Q: The target is a pentapeptide repeat-containing protein from Pseudoalteromonas luteoviolacea.

Target sequence: MSIHEQSEWWSMTFEGEDHSSDEFISKSFESCTFIGCNFSEASFRSCKFVDCEFIKCNLSLTKIHYSEFSDVIFRDSKVIGIDWTKAAWPRLMLSAPIKFYDCMLNDSSFYGLQLQGFALERCIVRGVDFRDGDFARASFRDSELSGSMFSSTNLSAVDFSNATGFDIDIFSNTINKAKFDRFEATRLLNCLEVELV

Starting nanobody, numbered sequentially along its chain: QVQLVESGGGLVQAGGSLRLSCAASESIFSIYDMGWFRQAPGPEREFVATIKRSDGTTYYRNSVKGRFTISRDNAKNTVYLQMNNMKPEDTAVYYCAADPLLVLSTDDDDQYWGQGTQVTVSS

Co-folded model of the target and the binder:
Amino acid sequence: MSIHEQSEWWSMTFEGEDHSSDEFISKSFESCTFIGCNFSEASFRSCKFVDCEFIKCNLSLTKIHYSEFSDVIFRDSKVIGIDWTKAAWPRLMLSAPIKFYDCMLNDSSFYGLQLQGFALERCIVRGVDFRDGDFARASFRDSELSGSMFSSTNLSAVDFSNATGFDIDIFSNTINKAKFDRFEATRLLNCLEVELV
Amino acid sequence: QVQLVESGGGLVQAGGSLRLSCAASESIFSIYDMGWFRQAPGPEREFVATIKRSDGTTYYRNSVKGRFTISRDNAKNTVYLQMNNMKPEDTAVYYCAADPLLVLSTDDDDQYWGQGTQVTVSS
């Protein structure tokens, strides 16, 4: 059953569909699961995703302008080059609207977003823009963060356990109560121009 | 350079079984997720089953759940697809694939693929 056939979907599973470069406008998905779908370079304009899960999906370079996300989970998916700042985010969020597990998010942007408590666990997170954001109490456990940008970012109580590759300037970011692996925590000294022996 | 070698395809009657094998080089097998895709005449290539290198987690296309089983044999650097209770709609060329995060893609430039093996299910 093709996603294009209806504008509103409830409790559906979409499996193995190839929608690369397709355009979806004003579609609503509630309690839907996307398994093994290809949405690379697709566009979701003004769509709603509520209580949805993406598993083994390719979402690379997907456009999401004006789309809404609530309780959406991404697992084992390529989520490369997504500009999350283009989504429609409410002024007040009571819970994390998106979570990522075992995903690849390289070159995506969360610039200026307030996503307290969201999750990026066991993810490859290279070159991602987190500047000016508020991610207090988020989980970045077991994630690789090479080249990801943090400046004027609230990382209070963030869990960086077993996270690697981060370069977080302690003078320009808030990291109180954040958790770090003891050996990787030496990366927090990078901004001090010290010699580690 | 030959990175992935499939075997085990052929003709089977409906309700029968086949086992596909994909032998991989150690360099691929040790670091990449592996899986099976298939392509019937007309439709695009579709996901069948994958298995994660890190923890052995498996994912299956819904139409094959309960009938197909993917597994890894680390001693032989080989991934198997056991196909039981086969149906005519399972007729396709089956491809083994490997990637650090294996997903369906229309561009295969960062993934390793086998040559494919024909599976035909007669009614």

A: Every structure and outcome here comes from prediction rather than measurement.

Q: The first round changes binder Lys52 to Trp, Tyr59 to Leu, Val103 to Ile and Leu104 to Arg. Lys52 forms salt bridges with target Asp76 and Asp102, while Tyr59 rests against target Ile55 and Lys56 and hydrogen-bonds to Asp76. Val103 touches target Lys56, Cys57, Asn58 and Lys78, and Leu104 meets target Asn38 and Asn58. Would you expect a looser hold?

A: Yes, the predicted hold loosens greatly, so the starting design remains the parent sequence. No reliable pose emerges. Losing the polar bonds to target Asp76 may contribute, but no mutation is isolated.

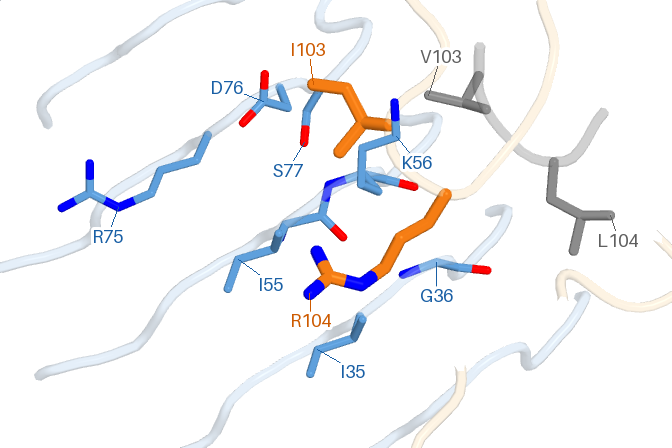
Val103 to Ile and Leu104 to Arg are overlaid on the parent pose near target Ile55 and Lys56, with old side chains gray, new ones orange and target residues blue. These views use one predicted model apiece and draw its polar contacts as dashes; the text counts only contacts that most of the models share.

Q: Binder Asp99 pairs with target Lys78, which Val103 also touches. Is Asp99 to Asn with Val103 to Thr favourable?

A: No, it is predicted to be strongly unfavourable, with no dependable pose. Removing a charge and a nonpolar contact together may leave that lysine poorly held in this parent sequence.

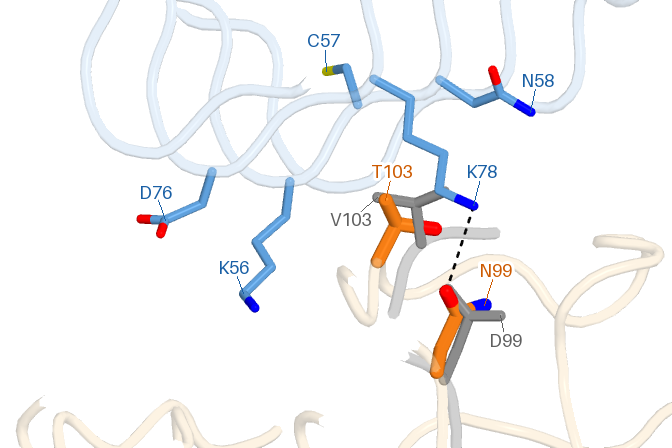
Asp99 to Asn and Val103 to Thr appear with target Lys56 and Lys78.

Q: Binder Leu101 lies against target Asp76, Ser77, Lys78, Cys103 and Met104, and binder Leu102 bonds through its backbone to target Lys56. What happens to affinity when both become Phe, alongside Lys52 to Arg and Tyr59 to His at target Asp76?

A: Predicted affinity falls sharply, and the binder's placement becomes uncertain. The larger side chains may fit poorly, or the tyrosine may be missed.

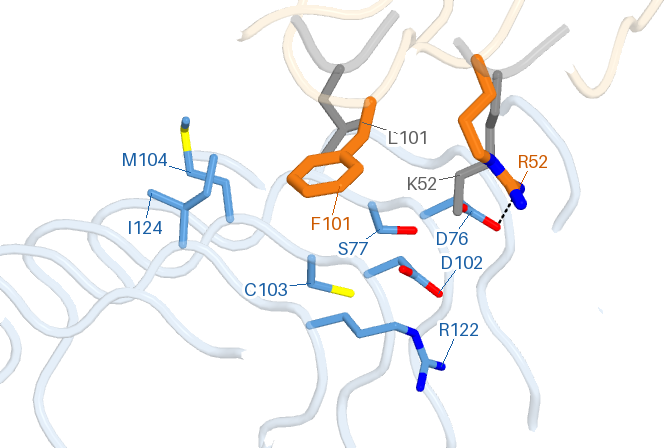
Leu101 to Phe and Lys52 to Arg are shown near target Asp76, Asp102 and Met104.

Q: Binder Thr106 only grazes target Asp18, Ser20, Asn38 and Ser40, while Val103 sits against target Lys56 through Asn58 and Lys78. What follows from Val103 to Thr with Thr106 to Pro?

A: Decline, as predicted. Thr103 keeps those neighbours except target Asn58, Pro106 makes no lasting contact, and binder Tyr59 loses its hydrogen bond to target Asp76. Proline may constrain the CDR3 loop awkwardly, though either mutation could be responsible.

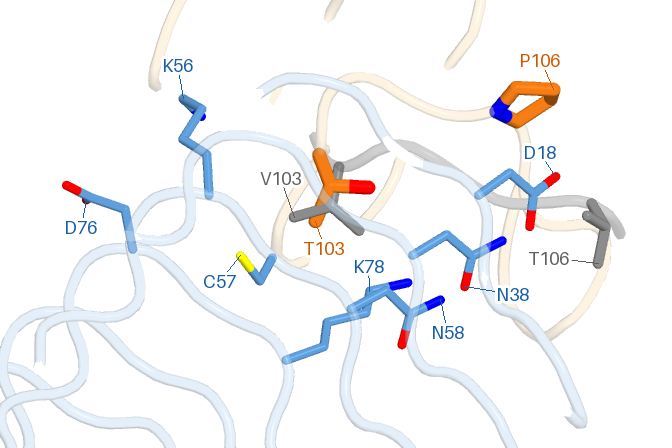
Val103 to Thr and Thr106 to Pro appear with target Asn38, Asn58 and Lys78.

Q: Binder Tyr59 and Leu101 both lean on target Asp76. Does Tyr59 to Leu with Leu101 to Ala cost us anything?

A: Yes, much of the predicted binding is lost, with no clear pose. Leucine lacks tyrosine's hydroxyl, and alanine probably cannot cover the patch that Leu101 fills.

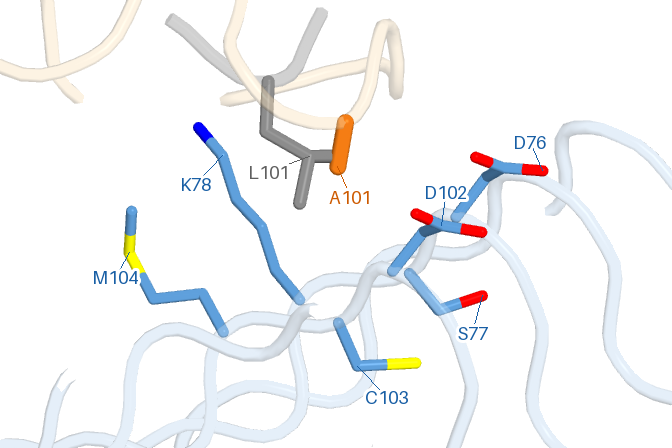
Leu101 to Ala is shown beside target Asp76, Lys78 and Met104.

Q: Binder Ile28 has no stable target contact. Leu104 touches target Asn38 and bonds through its backbone to target Asn58. Would you expect Ile28 to Ser with Leu104 to Gly to loosen the hold?

A: No, the modelled hold tightens, and this becomes the parent sequence. Gly104 makes a backbone-to-backbone hydrogen bond with target Lys56. Binder Ser105 takes over the contacts with target Asn38 and Asn58, and Val103 reaches target Ser77. Glycine's flexibility plausibly lets the loop settle, although Ser28 could contribute indirectly.

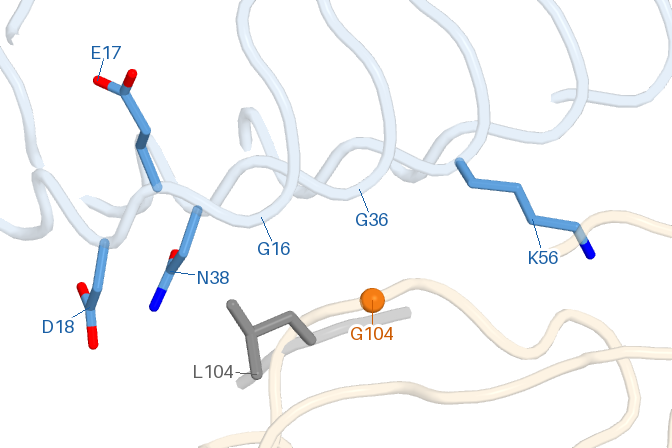
Leu104 to Gly is shown with target Gly36, Asn38 and Lys56.

Q: Next come Lys52 to His, Tyr59 to Ala and Leu101 to Ile, all at contacts with target Asp76, plus Gly104 to Arg at the new backbone bond. Is that favourable?

A: No, the prediction is very unfavourable and gives no trustworthy pose. Disrupted salt bridges, lost packing and a less flexible loop are all possible causes.

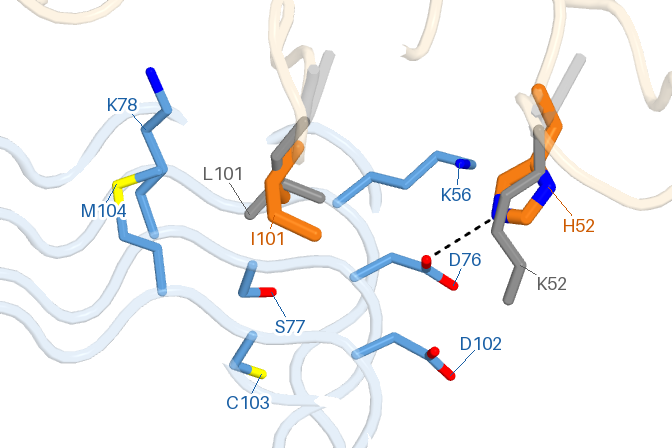
Leu101 to Ile and Lys52 to His appear near target Asp76, Asp102 and Met104.

Q: Binder Thr106 now has no lasting contact, and Asp107 hydrogen-bonds to target Asn38 and Ser40. What happens to affinity with Thr106 to Ala and Asp107 to Thr?

A: Computed affinity rises, and both mutations join the parent sequence. Thr107 hydrogen-bonds to target Lys78, while Ala106 stays unengaged. Binder Lys52 regains close packing with target Asp76, though Ser105 loses its bond to target Asn58. Removing a negative charge in the vicinity of target Asp18 may help.

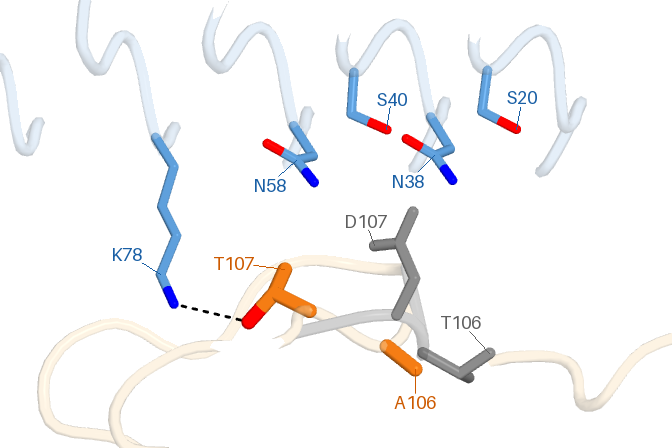
Thr106 to Ala and Asp107 to Thr appear with target Asn38, Ser40 and Lys78.

Q: Binder Thr50 just brushes target Lys56, and Tyr59 still contacts target Ile55, Lys56 and Asp76. What is your word for Thr50 to Val with Tyr59 to Phe?

A: Decline, and a large predicted one. Both new residues touch only target Lys56. Binder Asp33 loses its salt bridge to that lysine, and Lys52 its packing against target Asp76. The missing hydroxyl, which bonds to Asp76 in the parent, is a likely cause, but Val50 could also disturb the site.

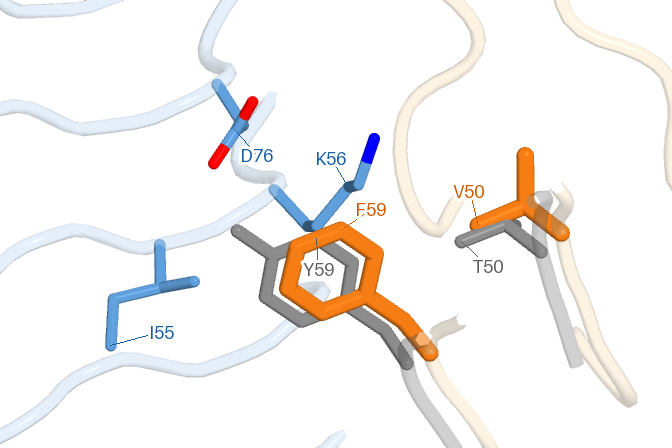
Tyr59 to Phe and Thr50 to Val are shown with target Ile55, Lys56 and Asp76.

Q: Binder Leu101 covers the patch between target Asp76 and Met104, and Asp109 forms a salt bridge with target Lys78. Does Leu101 to His with Asp109 to Tyr cost anything?

A: Yes, predicted binding drops heavily, leaving no convincing pose. A polar ring may suit that patch poorly, and tyrosine cannot replace the charge.

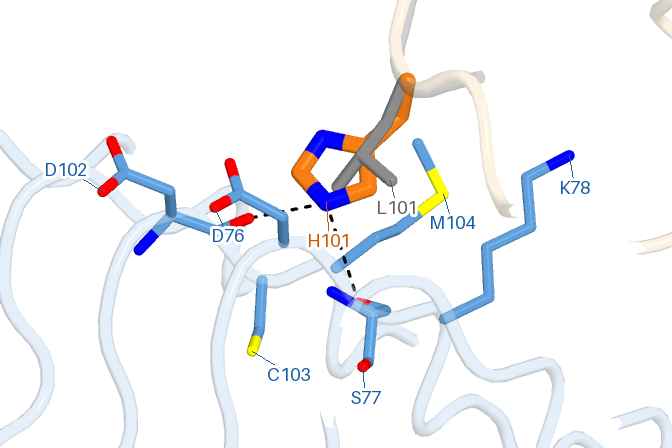
Leu101 to His appears beside target Ser77, Cys103 and Met104.

Q: Binder Thr107 and Asp109 both engage target Lys78. Would you expect Thr107 to Asp with Asp109 to Ser to loosen the hold?

A: Yes, it is predicted to loosen. Asp107 only skims target Asn58, Ser109 has no stable partner, and binder Lys52 and Tyr59 lose packing against target Asp76. Moving the acid along the loop apparently puts it out of reach of target Lys78.

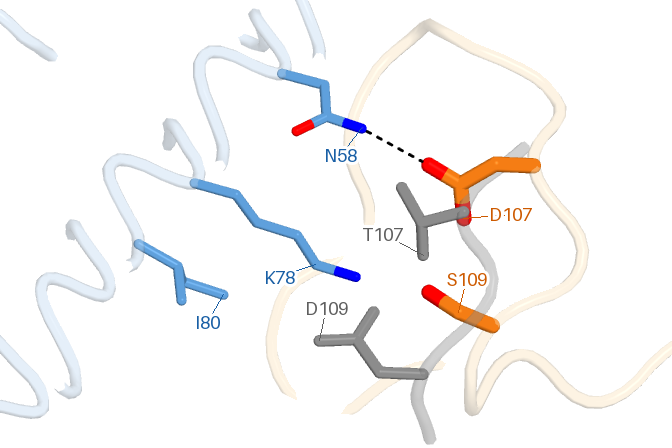
Thr107 to Asp and Asp109 to Ser are shown near target Asn58 and Lys78.

Q: Binder Asp33 pairs with target Lys56, which Tyr59 also lies against. Is Asp33 to Ser with Tyr59 to Met favourable?

A: No, it is computed to be highly unfavourable, and the pose is unresolved. The pair probably strips polar partners from both target Lys56 and Asp76.

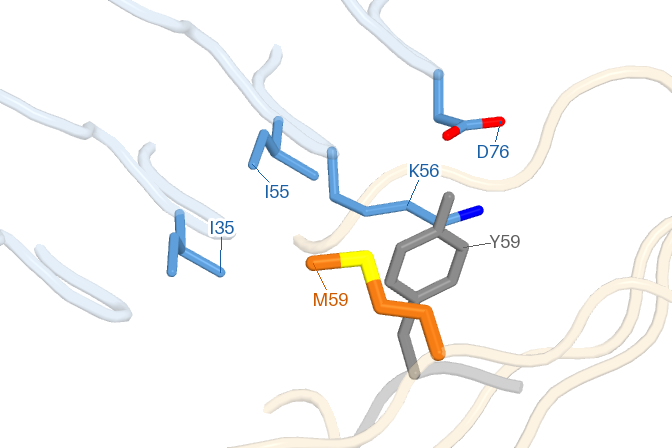
Tyr59 to Met appears with target Ile55, Lys56 and Asp76.

Q: Binder Lys52 and Tyr59 hold target Asp76, Ser105 touches target Asn38, and Asp109 pairs with target Lys78. What happens to affinity with Lys52 to Arg, Tyr59 to Asp, Ser105 to Glu and Asp109 to Ser?

A: Expected affinity falls steeply, with no reliable placement. Repulsion between binder Asp59 and target Asp76 is one possibility among several.

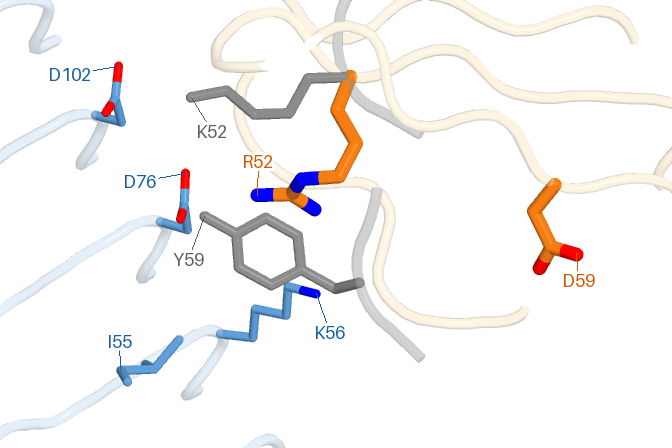
Lys52 to Arg and Tyr59 to Asp are shown near target Asp76 and Asp102.

Q: Binder Arg53 and Pro100 lack lasting contacts. Asp99 pairs with target Lys78, and Val103 touches target Lys56, Cys57, Ser77 and Lys78. What about Arg53 to Ser, Asp99 to Asn, Pro100 to Glu and Val103 to Thr?

A: Improvement, in the prediction, making this the parent sequence. Asn99 hydrogen-bonds to target Lys78, Glu100 rests on target Met104, and Thr103 keeps its neighbours except target Ser77. Binder Ser105 gains a hydrogen bond to target Asn38.

Asn99 and Thr103 are the very pair that fares so badly in the second round. Their effect therefore seems to depend on context, whether the remodelled loop or the accompanying mutations.

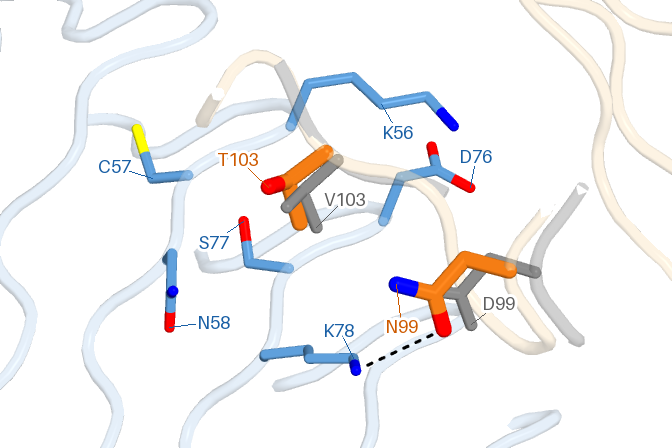
Asp99 to Asn and Val103 to Thr appear beside target Lys56, Cys57 and Lys78.

Q: Binder Asn99 and Thr103 contact target Lys78, Gly104 bonds to target Lys56, and Thr107 now bonds to target Asn38. Does reverting them, Asn99 to Asp, Thr103 to Val, Gly104 to Leu and Thr107 to Asp, cost anything?

A: Yes, predicted binding weakens. Asp99 regains its salt bridge and Val103 its contact with target Ser77, but Leu104 touches target Gly36 and Lys56 without the backbone bond. Asp107 keeps the hydrogen bond yet sits near the like-charged target Asp18. Binder Tyr59 loses packing against target Ile55 and Asp76, and Asn62 its backbone bond to target Glu15. Bulk and repulsion may together shift the binder.

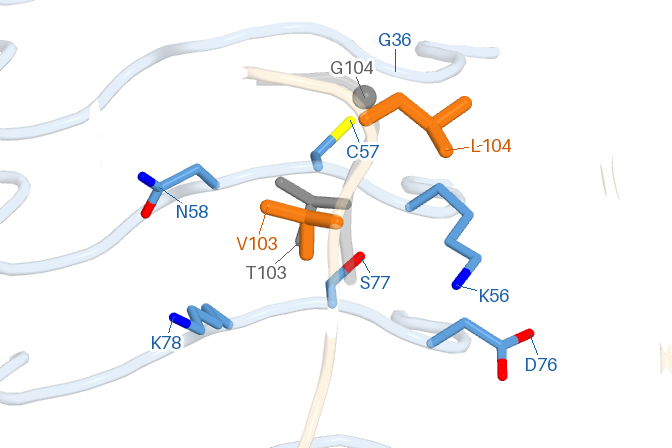
Thr103 to Val and Gly104 to Leu are shown with target Gly36, Lys56 and Ser77.

Q: Neither binder Asp109 nor Gln111 consistently touches the target in this parent sequence. Would you expect Asp109 to Pro with Gln111 to Asn to loosen the hold?

A: No, the predicted hold is about the same, and the parent sequence stays. Neither new residue engages the target, which probably explains the tolerance. Binder Asp110 gains a salt bridge with target Lys78, without evident benefit.

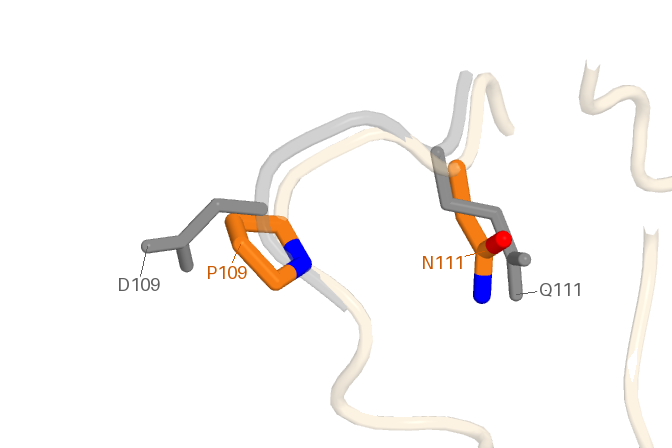
Asp109 to Pro and Gln111 to Asn appear with no target residue close enough to draw.

Q: Which design is best overall?

A: The one from the fourteenth round, predicted to bind far better than the start and with a confidently modelled interface. It carries Ile28 to Ser, Arg53 to Ser, Asp99 to Asn, Pro100 to Glu, Val103 to Thr, Leu104 to Gly, Thr106 to Ala and Asp107 to Thr.

Final sequence: QVQLVESGGGLVQAGGSLRLSCAASESSFSIYDMGWFRQAPGPEREFVATIKSSDGTTYYRNSVKGRFTISRDNAKNTVYLQMNNMKPEDTAVYYCAANELLTGSATDDDQYWGQGTQVTVSS

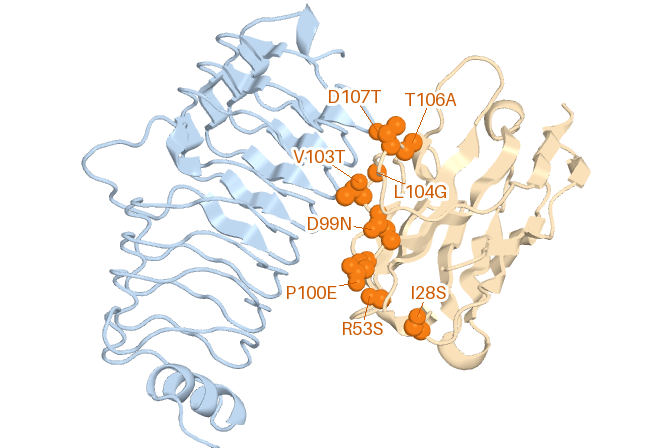
The whole final complex shows the target in pale blue and the binder in pale orange, with side chains that differ from the start as orange spheres.

Q: What does this target want from a binder?

A: The predictions favour well-placed partners for its charged residues: binder Lys52 for target Asp76 and Asp102, binder Asp33 for target Lys56, and binder Asn99 and Asp108 for target Lys78. They also favour keeping binder Tyr59, with both ring and hydroxyl, and the aliphatic Leu101. Every variant replacing Lys52, Tyr59 or Leu101 fares far worse, although none is changed alone.

Further along CDR3, they favour a flexible Gly104 bonding to the target backbone, and small, neutral, polar side chains at 105 and 107 facing target Asn38. They argue against bulk at binder position 104, an acid at 107, and transplanting Asn99 and Thr103 without the mutations that surround them.